Designing a minibinder against a Spirochaetales DRTGG domain

The target is a DRTGG domain-containing protein from a Spirochaetales bacterium.

Target sequence: MTFSDVLDAVSAEILNKGKNFESQKIRHIVACDLMSDVLVTEYEEILLVTSLPSEQTARTADMVGAAGILLVNGKAAQSGLAELCRKQNLTLLRTPCSTFETCWRLGGRQGALS

Starting binder: SPLAEAFAALVRAMRRFLDPDYYDFFLDEFREALSRSSEDEAGFVIPKYFRLLPRFVRRRLSQ

Nothing here is measured: every structure and every effect on binding is a computed prediction.

Is the binder predicted to hold more tightly or more loosely with E to M at position 29? More tightly, and this becomes the running best. In the binder's second helix, E29 hydrogen-bonds to the target's Q56 and S36 backbone while touching S36 and L39. Methionine gives up those bonds, keeps both neighbours and reaches the target's M35. This patch apparently prefers a greasy side chain to a charged one.

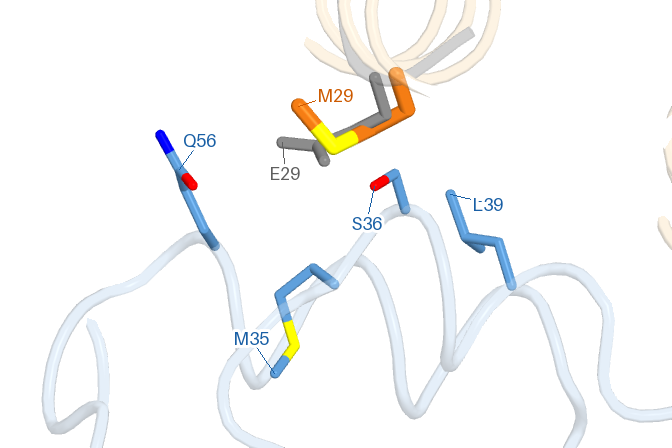
E to M at position 29 beside target M35, S36, L39 and Q56, with the old side chain gray, the new one orange and target residues blue. Throughout, dashed lines are the polar contacts of just the one model drawn; the discussion ignores those that don't recur across predictions.

Is R to K at position 60 likely to make the binder stickier? No, binding is likely unchanged, so arginine stays. From the third helix, either residue forms a salt bridge with the target's D62, suggesting that a long, positive side chain is enough.

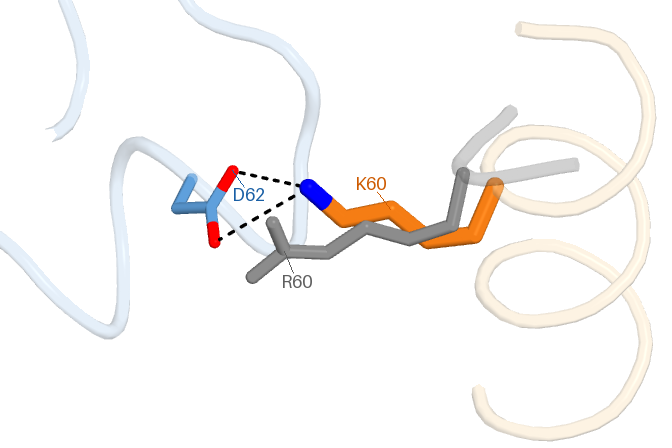
R to K at position 60 beside target D62.

Should K to A at position 48 be expected to gain binding? Yes, a gain is predicted, and the mutation is kept. Both side chains rest against the target's V40 from the third helix, so the contacts do not explain it. Perhaps a small, helix-friendly residue suits a nonpolar neighbour better than a flexible, charged one.

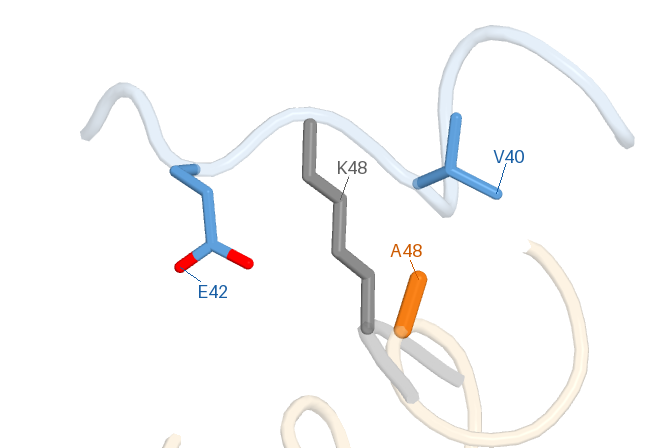
K to A at position 48 beside target V40 and E42.

Suppose a colleague expects E to D at position 32 to weaken binding. Does the prediction agree? No, binding is comparable, and glutamate remains. Both acids touch the target's S36 from the second helix. Aspartate adds a hydrogen bond to it, and binder R55 pairs with target E42, yet these bring no net benefit.

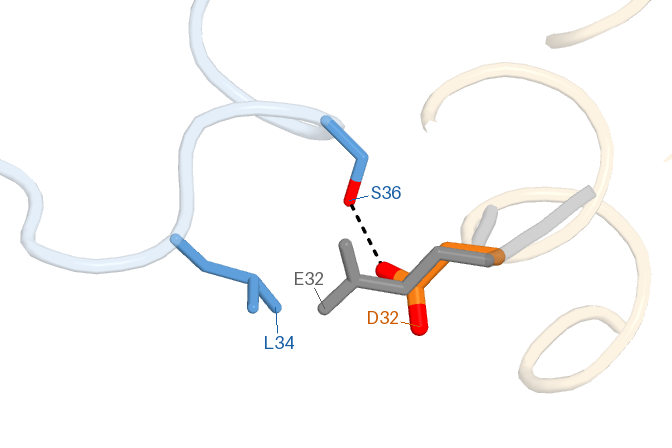
E to D at position 32 beside target L34 and S36.

Would Y to E at position 22 tighten or loosen the modelled grip? It loosens it, and the running best stands. This second-helix tyrosine lies against the target's R59, D62 and M63 and hydrogen-bonds to D62 and Q88. Glutamate keeps only M63. It probably suffers both from lacking the ring and from bringing negative charge near D62.

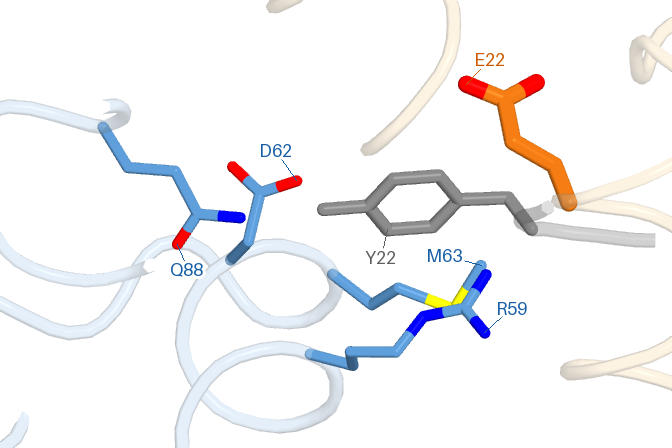
Y to E at position 22 beside target R59, D62, M63 and Q88.

Is F to M at position 26 likely to give a stickier binder? Yes, likely much stickier, and we carry it forward. In the second helix, phenylalanine touches only the target's M63, whereas methionine also reaches L39. Binder F25 leaves M63, F44 meets target V40, and R55 bonds to the target's E42 backbone. A flexible nonpolar chain may let the whole face settle better than a rigid ring does.

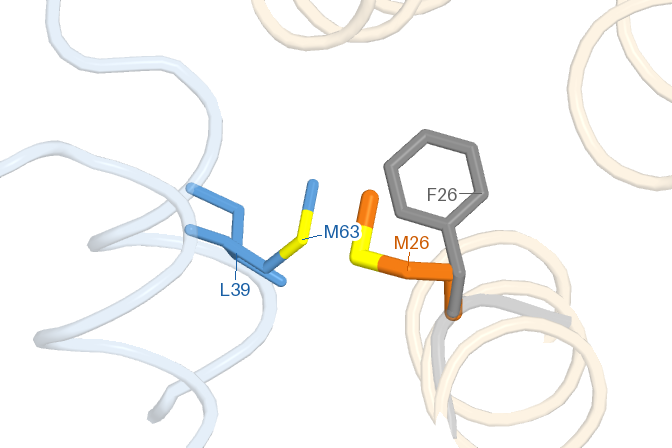
F to M at position 26 beside target L39 and M63.

Should we predict a gain from D to P at position 24? No, it loses binding in the model and is dropped. Neither residue makes lasting contact with the target, though binder R55 shifts its backbone bond from target E42 to V64. Proline lacks the amide hydrogen that helices use, so it may distort the second helix.

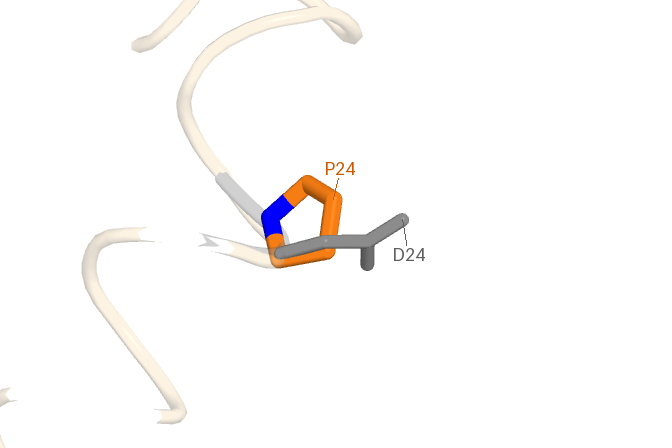
D to P at position 24, with no target residue near enough to be drawn.

Is it true that R to K at position 55 is predicted to bind more poorly? No, it comes out about level, and arginine is retained. From the third helix, arginine bonds to the target's E42 backbone and forms a salt bridge with E44. Lysine pairs with E42 instead, while binder F44 leaves target V40. This acidic loop seems content with either positive residue.

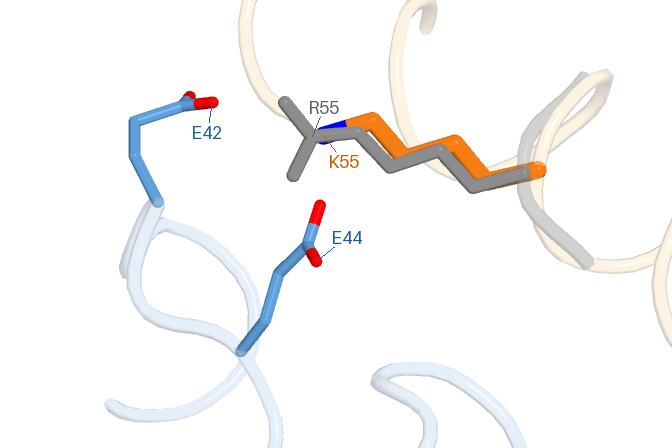
R to K at position 55 beside target E42 and E44.

With M26 now in place, does Y to E at position 22 make predicted binding tighter or looser? Far looser, so tyrosine stays. Again only the target's M63 remains in contact. This time binder M26 also loses target L39, F44 loses V40, and Y49 loses its bond to S36. The ring may help seat the wider interface.

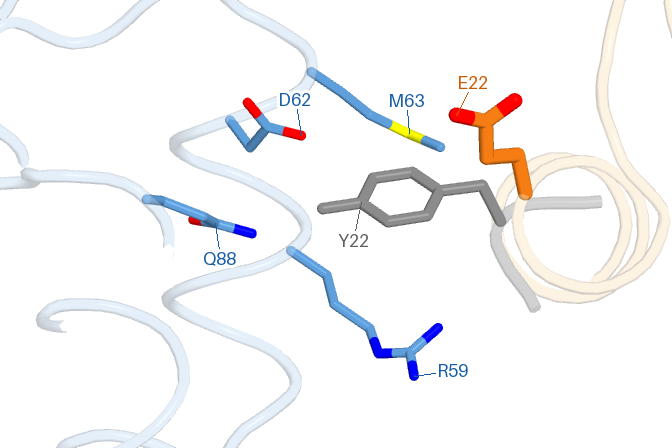
Y to E at position 22 beside target R59, D62, M63 and Q88.

Would R to L at position 59 be expected to add stickiness? No, the binder is likely much less sticky, and the step is discarded. This third-helix arginine hydrogen-bonds to the backbone of the target's D62 and M63 and touches G65. Leucine merely rests on D62. Exposed backbone oxygens at the end of a target helix presumably need a donor, which leucine's side chain cannot supply.

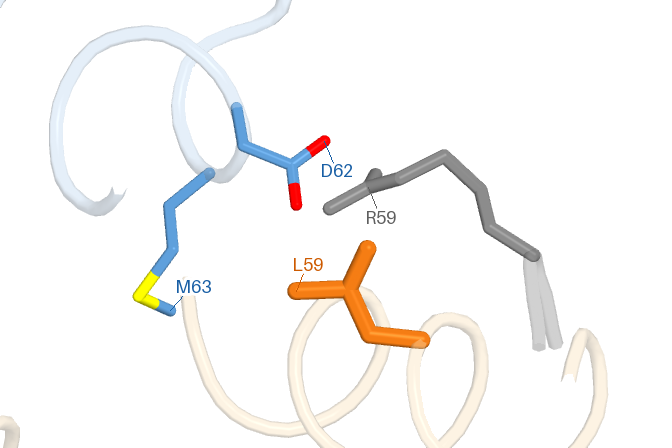
R to L at position 59 beside target D62 and M63, with the old binder laid onto the new pose.

Does L to Q at position 52 count as a predicted gain? No, it is a large loss, and leucine remains. In the third helix, leucine nestles against the target's L39 and V64. Glutamine still touches V64 and bonds to the backbone of L39 and T41. Those new bonds probably cannot repay the cost of a polar group in a greasy patch.

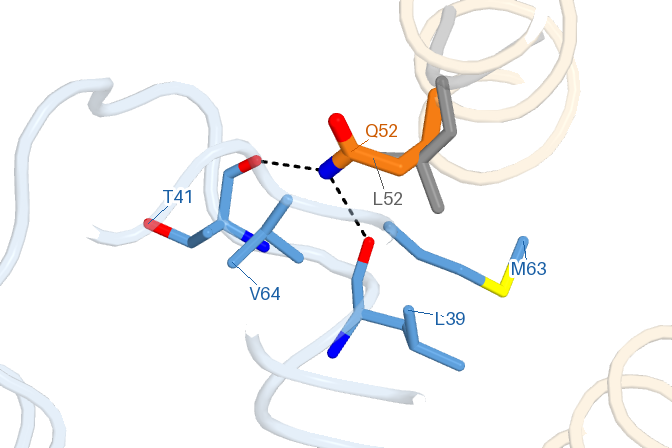
L to Q at position 52 beside target L39, T41, M63 and V64.

A colleague suspects that R to V at position 51 weakens binding. Does the model agree? Yes, predicted binding falls sharply, so we keep arginine. It extends from the third helix to bond with the target's V40 backbone and lie against E42. Valine makes no lasting contact, and binder R55 also loses its bond to E42. Reach and hydrogen bonding both seem valuable here.

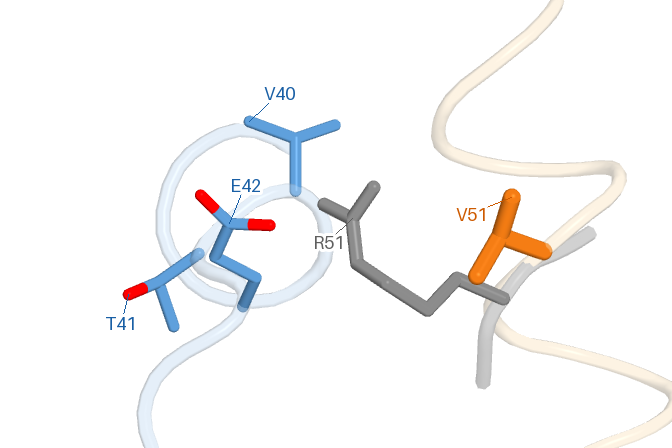
R to V at position 51 beside target V40, T41 and E42.

Should we expect tighter or looser binding from R to H at position 60? Much looser, and the running best is unchanged. The salt bridge to the target's D62 disappears, with nothing replacing it at this position. Histidine is shorter and mostly neutral, which would explain why it cannot substitute as lysine did earlier.

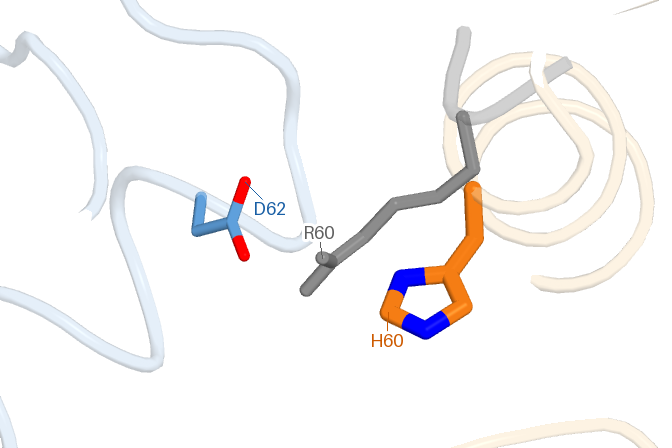
R to H at position 60 beside target D62.

Is F to H at position 25 likely to stick better? No, likely far less well, so it is set aside. The second-helix phenylalanine spreads across the target's L39, Q56, R59 and T60. Histidine keeps Q56 and R59 and hydrogen-bonds to T60, but loses L39. A larger, nonpolar ring appears to matter more than that bond.

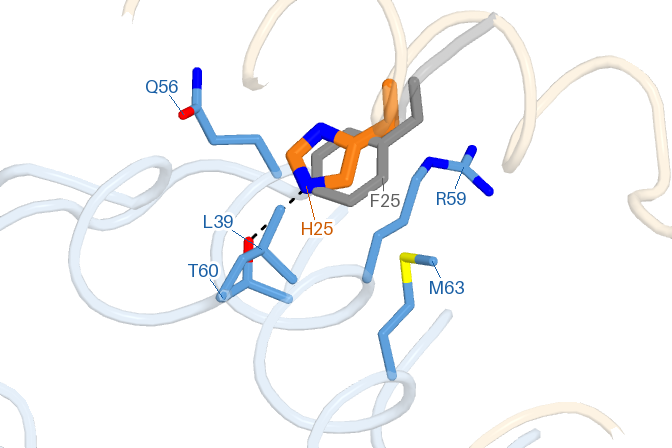
F to H at position 25 beside target L39, Q56, R59, T60 and M63.

Is M to E at position 29, restoring the starting residue, a gain in the model? No, it is a heavy predicted loss, and methionine stays. Glutamate recovers its bonds to the target's S36 and Q56 but gives up M35. This supports the nonpolar preference seen in the opening step.

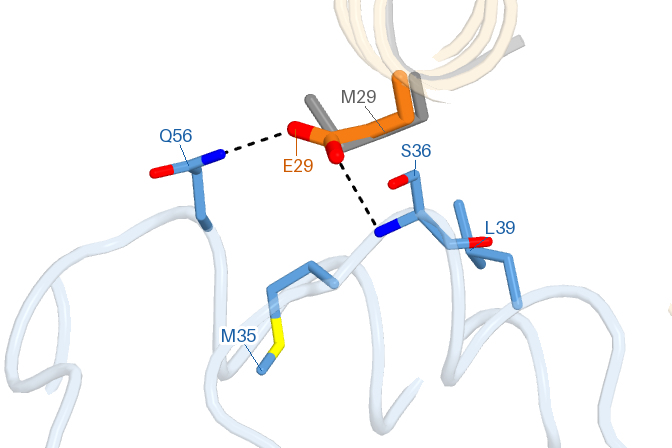
M to E at position 29 beside target M35, S36, L39 and Q56.

Would a colleague be right that Y to L at position 49 lowers predicted binding? Yes, it drops greatly, and tyrosine is retained. From the third helix, tyrosine covers the target's L39 and V40 and bonds to the S36 backbone. Leucine keeps only V40. Being greasy seems insufficient without the ring's reach and its hydroxyl, though this step cannot separate the two.

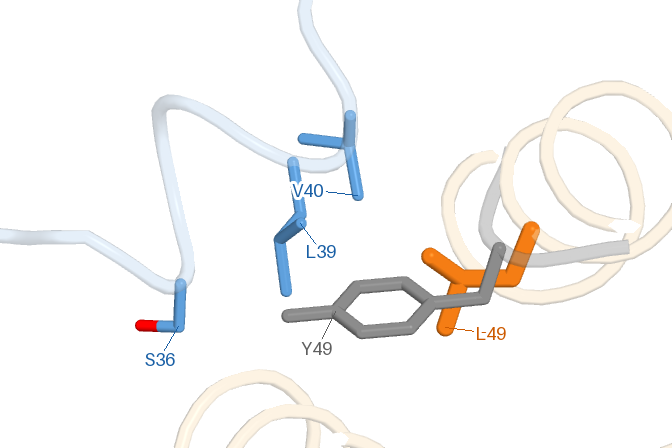
Y to L at position 49 beside target S36, L39 and V40.

Is R to F at position 36 predicted to tighten or loosen binding? It loosens it greatly and is not adopted. This second-helix arginine hydrogen-bonds to the target's S36 and forms a salt bridge with D37. Phenylalanine trades both for contact with L34, probably leaving the acid without a partner. Binder M26 also loses target L39, as it does with many other mutations, so that loss says little about this position in particular.

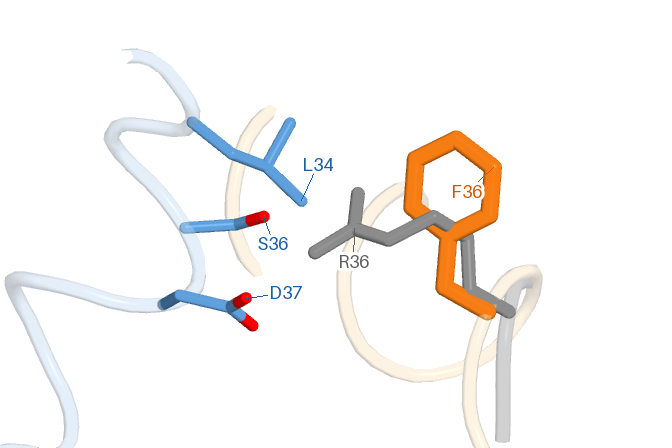
R to F at position 36 beside target L34, S36 and D37.

The best design overall carries E to M at position 29, K to A at position 48 and F to M at position 26. It is predicted to bind far better than the starting binder, with a confidently modelled interface.

Final binder: SPLAEAFAALVRAMRRFLDPDYYDFMLDMFREALSRSSEDEAGFVIPAYFRLLPRFVRRRLSQ

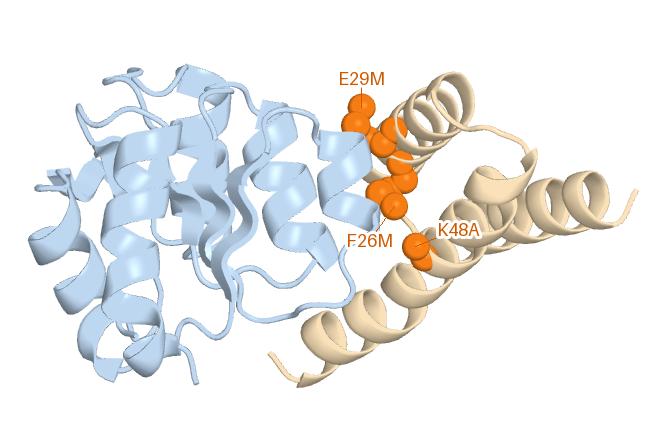
The whole final complex, with the target pale blue, the binder pale orange and the side chains that differ from the start as orange spheres.

What, then, does this target want? The predictions favor nonpolar cover over its M35, L39, V40, M63 and V64, supplied by methionines at binder positions 26 and 29, phenylalanine at 25, leucine at 52 and a small alanine at 48. They favor tyrosines at 22 and 49, which combine broad contact with hydrogen bonds.

Around that centre, the predictions favor long, positive side chains: binder R36 for target D37, R51 and R55 for the stretch from V40 to E44, and R59 and R60 around D62. Lysine appears adequate at 55 and 60, as does either acid at 32. They argue against acids at 22 and 29, polar replacements at 25 and 52, leucine at 49, proline at 24, and neutral substitutes for the arginines at 36, 51, 59 and 60. An extra hydrogen bond is not expected to pay when it costs nonpolar contact.